Mutational analysis of a minibinder against a Mesonia META domain-containing protein

The target was a META domain-containing protein from Mesonia.

Target sequence: MKRILSLFTVLLLFVGCQEKQSDKQKMDALKQLESGAYDIEYIDDKDVTPKKINLIAMLEEMQLVGNIVCNKYTTSFKLEDDFGIFVKPAGVTQAACEDQDLEREYLERLAKVRFYAYDGEQLILKDENKKELMRGKKN

Starting binder sequence: EDFYSGVIRFTVDFSEEKLEELKKELSELAGNRPFIELEDFYYNYKKFEDGSSISIIIDVKDGKSITVNLFLEEEEN

Predicted complex (target, then binder):
């Protein structure tokens, strides 16, 4: 009895050292993309939450629309098997913008999206090599 | 790239008093569907049988402007 408790104590310490693996389990509960608004929080490791970039998925229309910083955008997409999504280059409004470099970066990355991961709250958009391009959360 | 070959875009400014007239006239380009009102802009689109499409953004927040994008797609085999 007491020696079994000692083994469990050591096991619990190992579990604590591997808490970073919990993020991968959240991806195992993946869902199909849903219509609605997603707030973009990161482009790579850059926190862009204050810029209020959003992505509105309209699945009946197969359209993505939204705000970048100063401009609005729209594009078509196609859903494919195995969480595939093919996002076309966007049409964009032409307002003058101090953040034009960020807007260009967002739109260029959006046009490279080929896969997604979505769990009902968090959305991750990925390129053709399944490398993360951006992430956000459903509003 | 073949998916977007032949993209045509134009942007024009408008006065706010013309908004409802423009929504009506521009809806004709999208098969007379009413515009979708989003928080900061109006949106419409139509996909045609040949695979081409049109999208229309009426920006009403900063710099009242209309942007029309024509996406010309290659025909399917």

All structures were predicted, and each effect came from comparing computed interfaces rather than from measurement.

Judged against the starting design, L38F+I57L+E73K conferred no appreciable change in predicted binding. On binder strand 2, F38 kept the contact with target I56 and added V65, while L57 on strand 4 stayed against target K72 and Y73 but traded T93 for T74. On strand 5, E73K removed a salt bridge to target K88, which suggested that this pairing was dispensable. The starting design was kept.

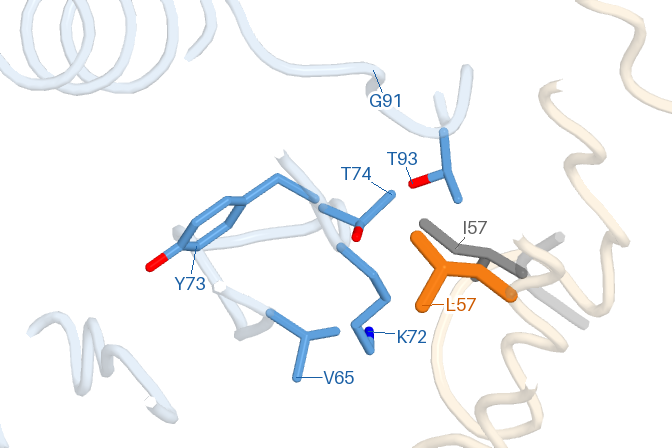
I57L beside target K72, Y73, T74 and T93, with the old side chain in gray, the new one in orange and target residues in blue. Each close-up shows one of several predicted models, with close polar atoms joined by dashes; some don't hold up in repeat predictions, and the text doesn't count them.

Predicted binding with D40M worsened. This binder loop aspartate had only grazed target N67 and K72, yet with methionine the binder could not be placed reliably. An acidic group may suit these polar and positively charged neighbours better than a hydrophobic one.

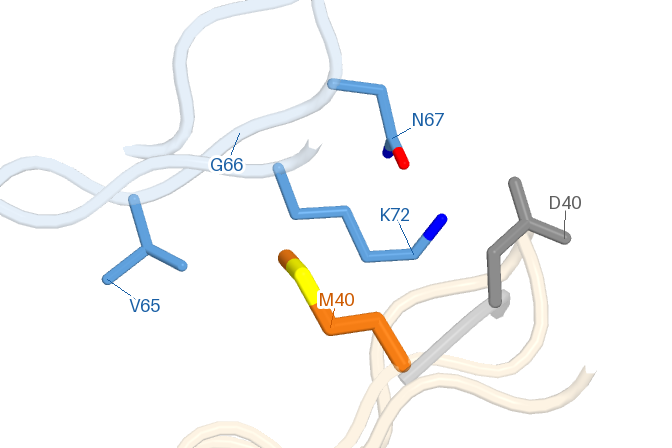
D40M with target V65, G66, N67 and K72.

Per the model, binding after Y4K+N69P+E73I moved sharply downward from the starting design, and no reliable complex emerged. Binder Y4, in a loop, had rested on target P89, while N69 and E73 on strand 5 had met target G91 and K88, respectively. Proline may have disrupted the strand, but its effect was not isolated.

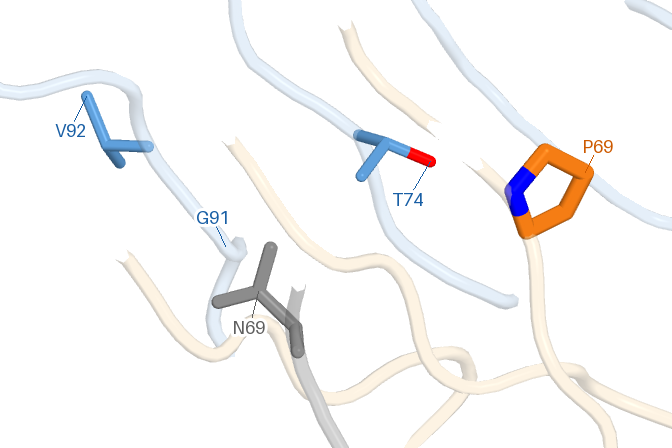
N69P laid onto the earlier design's pose, with target T74, G91 and V92.

The R9F variant was predicted to bind the target far more avidly than the starting design. On binder strand 1, arginine had only brushed target V92 and Q94, and phenylalanine made no consistent contact. The binder shifted, however: its D40 formed a salt bridge with target K72, its F71 reached target T74, and its N69 moved from target G91 to T93, which binder T67 no longer touched. The benefit was therefore probably indirect. R9F was carried forward.

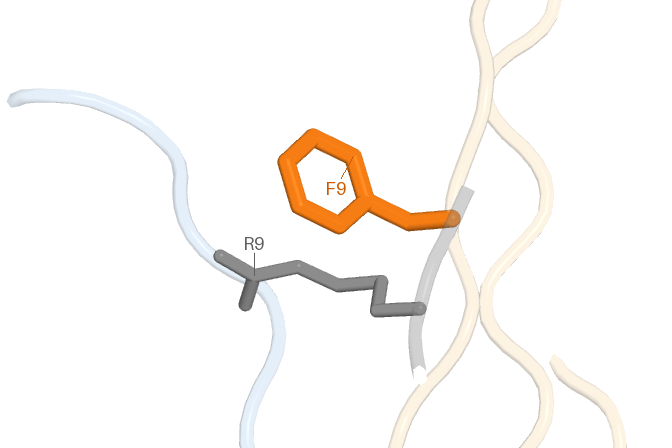
R9F, with the old binder laid onto the new pose and no target residue near enough to draw.

Against the best design so far, now carrying R9F, D2N+F3Y+N69A left predicted binding essentially unchanged and was not kept. In the binder's N-terminal loop, position 2 remained unengaged, while Y3 preserved the contact with target P89 and added K88. Binder A69 only skimmed target T93, so the asparagine's closer packing there seemed unnecessary.

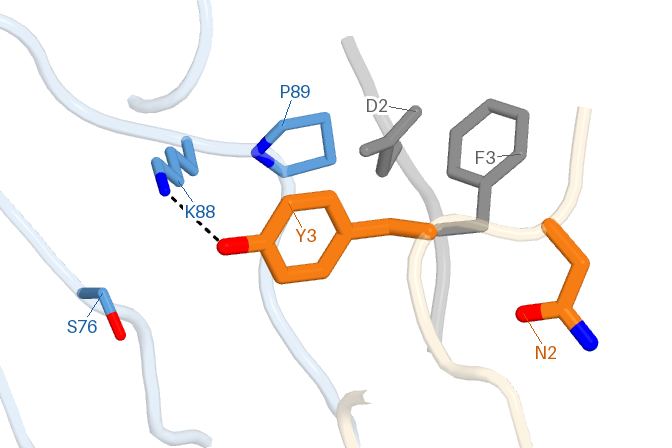
F3Y and D2N with target S76, K88 and P89.

Modelled binding with Y43W weakened. On binder strand 3, tyrosine had lain against target M58, V65 and T74 and hydrogen-bonded to Q63 and T74. Tryptophan reached target E61 and kept the bond to T74, but not that to Q63. The binder also shifted, separating its L38, D40 and N69 from target M58, N67 and T93, respectively, so in this background the larger ring may have been accommodated at the expense of other contacts.

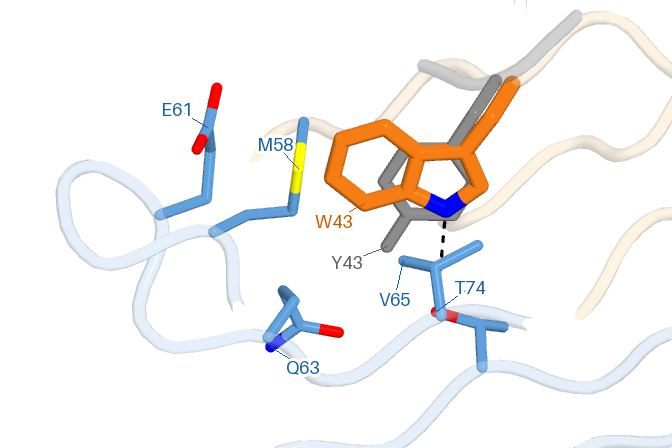
Y43W with target M58, E61, Q63, V65 and T74.

After F3G, computed binding fell far below that of the best design so far. The phenylalanine's contact with target P89 disappeared, as did the salt bridge from binder D40 to target K72 and the packing of binder N69 and F71 against target T93 and T74. Glycine may have loosened the N-terminal loop and so unsettled the wider interface.

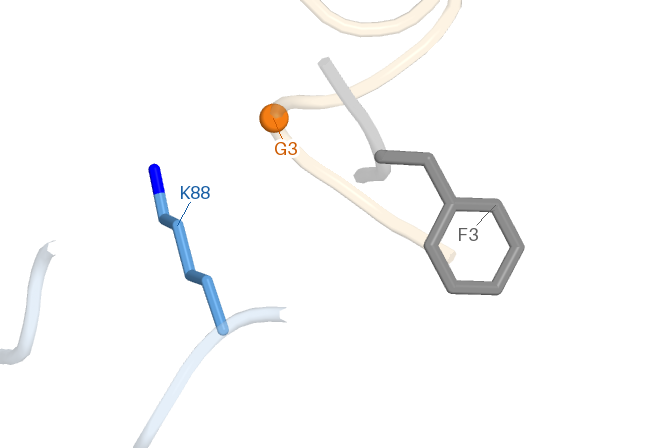
F3G near target K88, with the old binder laid onto the new pose.

The I36F+Y45K+F71V variant was expected to bind far less avidly than the best design so far. Binder F36 on strand 2 touched target E61 as well as M58, and K45 on strand 3 exchanged aromatic packing against target E61 and Q63 for hydrogen bonds to Q63 and S76. On strand 5, V71 retained target G91 but lost T74 and V92. Removing either aromatic ring could have been responsible.

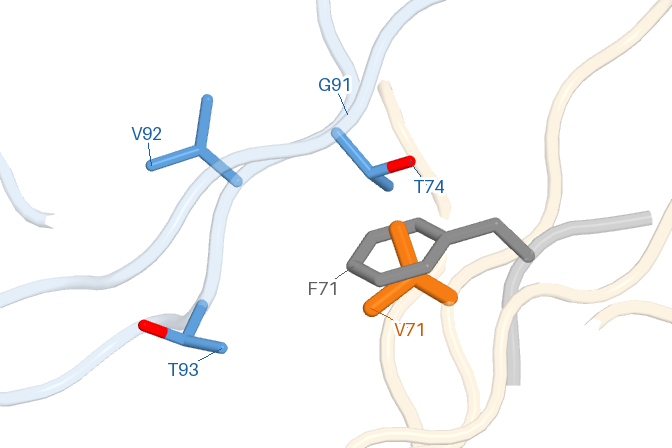
F71V with target T74, G91, V92 and T93.

Compared with the best design so far, Y45L+D59Y+N77Q conferred greatly diminished predicted binding, with no dependable placement on the target. The mutations removed the binder ring lying against target E61 and Q63 and the strand 4 carboxylate paired with target K72. Either loss seemed a likelier cause than the change at the binder's terminal N77, which had no stable contact.

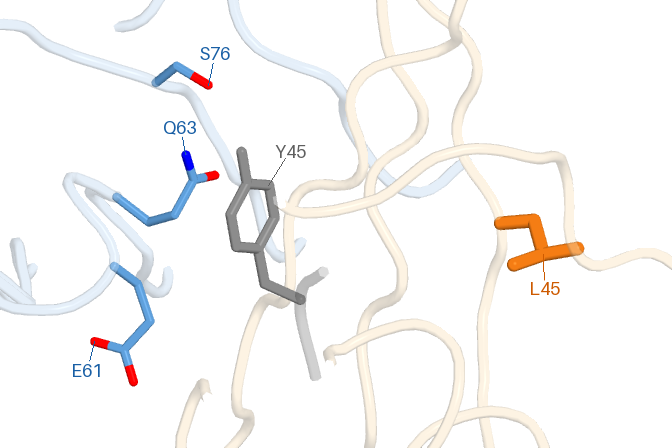
Y45L laid onto the earlier design's pose, with target E61, Q63 and S76.

Predicted binding with D2L+F3L+N69S held, and the mutations were not adopted. Binder L2 and L3 made no persistent contact, and S69 touched target T93 only lightly. Since leucine gave up target P89 without the penalty seen for glycine, a sizeable side chain at binder position 3 may have mattered more than that particular contact.

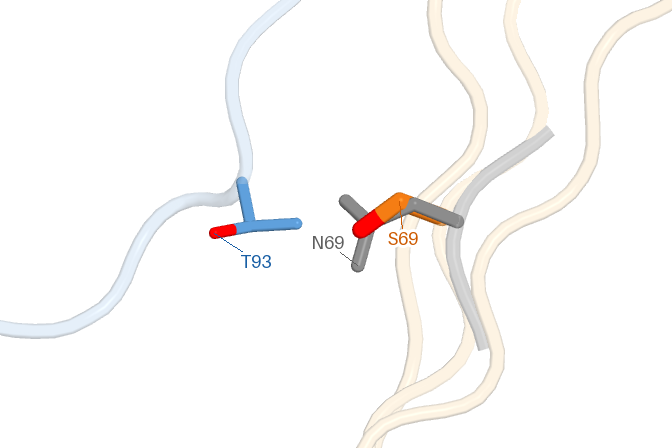
N69S with target T93.

Per the model, binding after I57W dropped steeply relative to the best design so far. The binder's isoleucine had fitted among target K72, T74 and T93, whereas tryptophan yielded no trustworthy complex. The site was probably too confined for an indole ring.

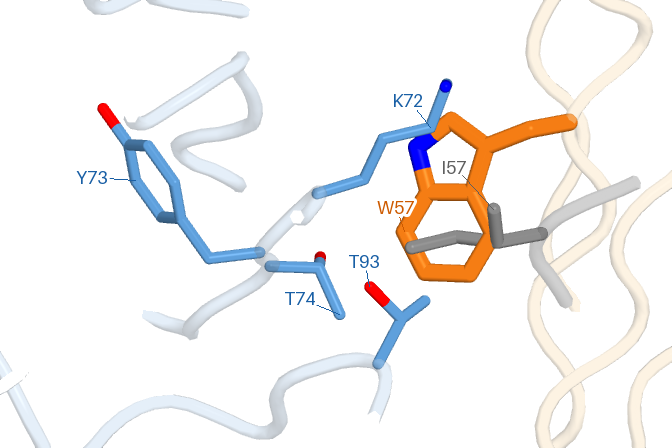
I57W with target K72, Y73, T74 and T93.

The L38A+Y45W+I57E variant was predicted to bind much less avidly than the best design so far, and its position on the target was uncertain. It shortened the leucine covering target I56 and M58, enlarged the ring beside target E61 and Q63, and put a charge where isoleucine had packed against target K72, T74 and T93. These contributions could not be separated.

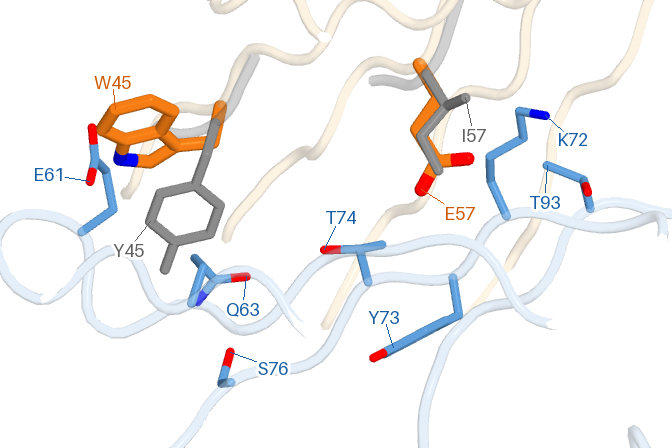
Y45W and I57E laid onto the earlier design's pose, with target E61, Q63, K72, T74 and T93.

Judged against the best design so far, D2A+F71V+E73R conferred diminished binding in the model. Binder position 2 again made no lasting contact, and R73 replaced the salt bridge to target K88 with hydrogen bonds to target Q63 and the T74 backbone. Binder V71 lost target V92, and binder I57 lost target T93. Both losses had also accompanied the earlier F71V variant, implicating the valine without proving its role.

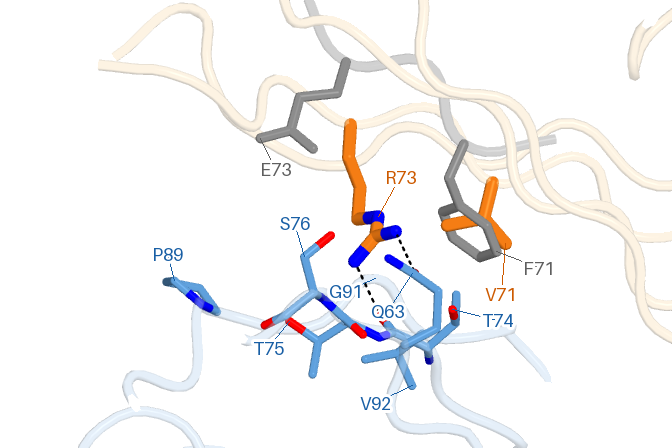
E73R and F71V with target Q63, T74, T75, G91 and V92.

Computed binding with T67N stayed about level, and the mutation was not retained. Neither side chain at this strand 5 position engaged the target consistently. Binder I36 and L38 lost contact with target M58 at no evident cost.

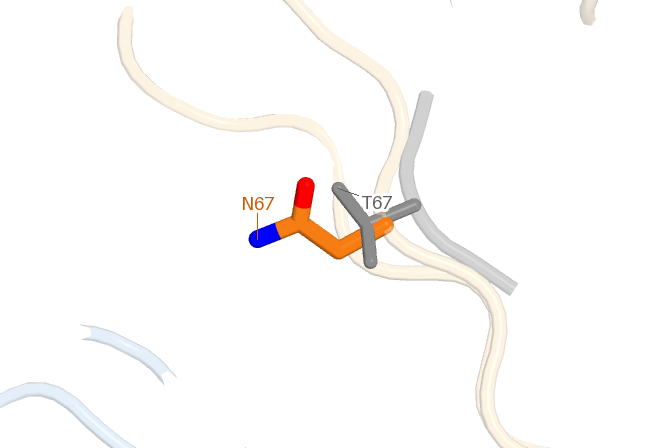
T67N, with no target residue near enough to draw.

Per the model, binding after D2N+E39P+Y43W moved upward relative to the best design so far. Binder N2 remained unengaged, but loop position 39, previously without a stable contact, gained a backbone hydrogen bond to target N67. Binder W43 covered target M58, E61, Q63 and V65 and hydrogen-bonded to T74, as it had when introduced alone. Binder L38 and F41 gained target V65 and N67, respectively, while binder I36 and L38 left target M58 and binder D40 lost its bond to target N67. Because Y43W alone had been unfavorable, proline may have set the loop in a shape that suited the larger ring, although E39P was never tested separately. All three mutations were carried forward.

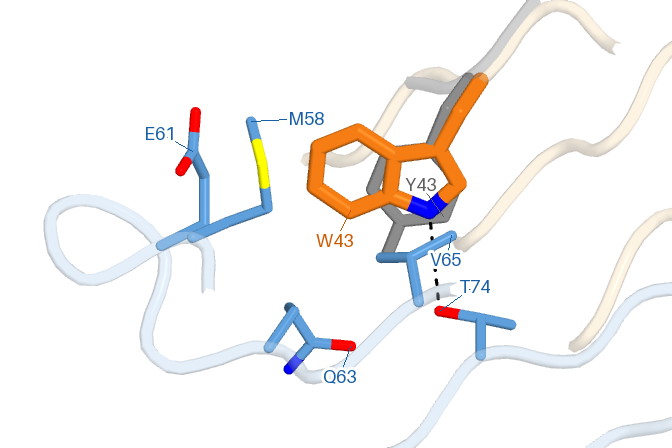
Y43W among target M58, E61, Q63, V65 and T74.

In this new background, the F3G variant was expected to bind far less avidly than the best design so far. Packing against target K88 and P89 vanished and the binder shifted. Its Y4 also lost target A90, G91 and a hydrogen bond to the T74 backbone, consistent with position 3 helping to hold its neighbour in place.

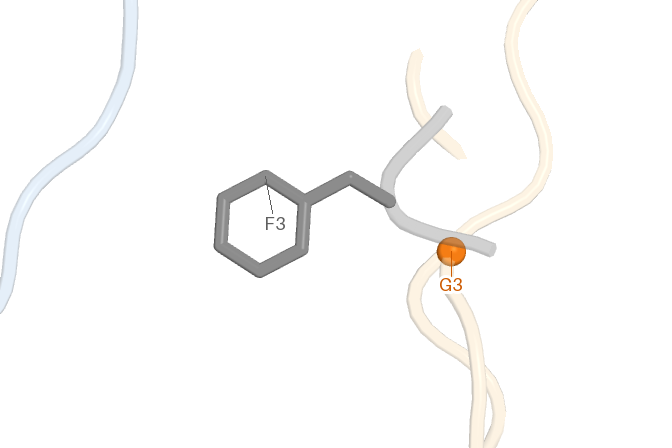
F3G, with the old binder laid onto the new pose and no target residue near enough to draw.

Set against the best design so far, S5D conferred greatly diminished predicted binding. Neither residue at this strand 1 position made a stable target contact, but the binder shifted and its Y4 lost the same contacts as with F3G. The effect appeared indirect, perhaps because aspartate is poorly suited to a strand.

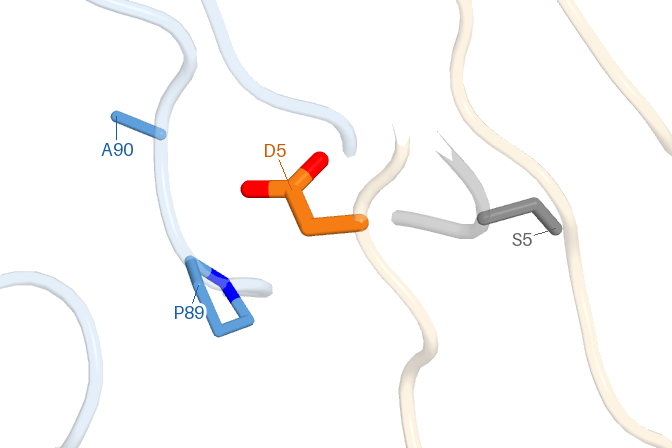
S5D near target P89 and A90, with the old binder laid onto the new pose.

The best design overall carried D2N+R9F+E39P+Y43W. It had a confidently modelled interface and was predicted to bind far better than the starting design.

Final binder sequence: ENFYSGVIFFTVDFSEEKLEELKKELSELAGNRPFIELPDFYWNYKKFEDGSSISIIIDVKDGKSITVNLFLEEEEN

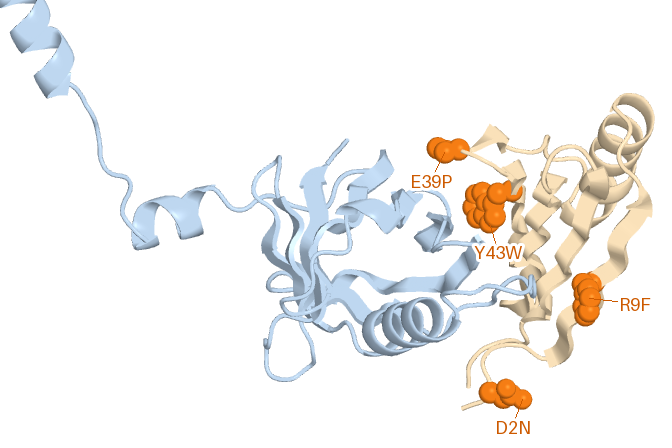
The final complex, with the target in pale blue, the binder in pale orange and side chains that differ from the start as orange spheres.

Overall, the predictions favored binder strands presenting aromatic and aliphatic side chains: L38 against target I56 and V65, F41 against target V65 to N67 and K72, W43 and Y45 around target E61 and Q63, and F71 against target T74, G91 and V92. Binder position 57 suited isoleucine or leucine beside target K72 to T74. Phenylalanine at position 9, which touched target Q94 in the final complex, gave the clearest gain, whereas W43 was favored only alongside N2 and P39. The N-terminal loop did best with a bulky residue at position 3, Y4 against target A90 and G91, and serine at position 5. Acidic residues near target K72 appeared worth keeping at binder position 40 and, less certainly, 59, while positions 2, 67, 69 and 73 tolerated some change. The predictions disfavored F3G, S5D, D40M and I57W individually and, on the weaker evidence of combined mutations, F71V, replacement of Y45, a charge at position 57 and proline within strand 5.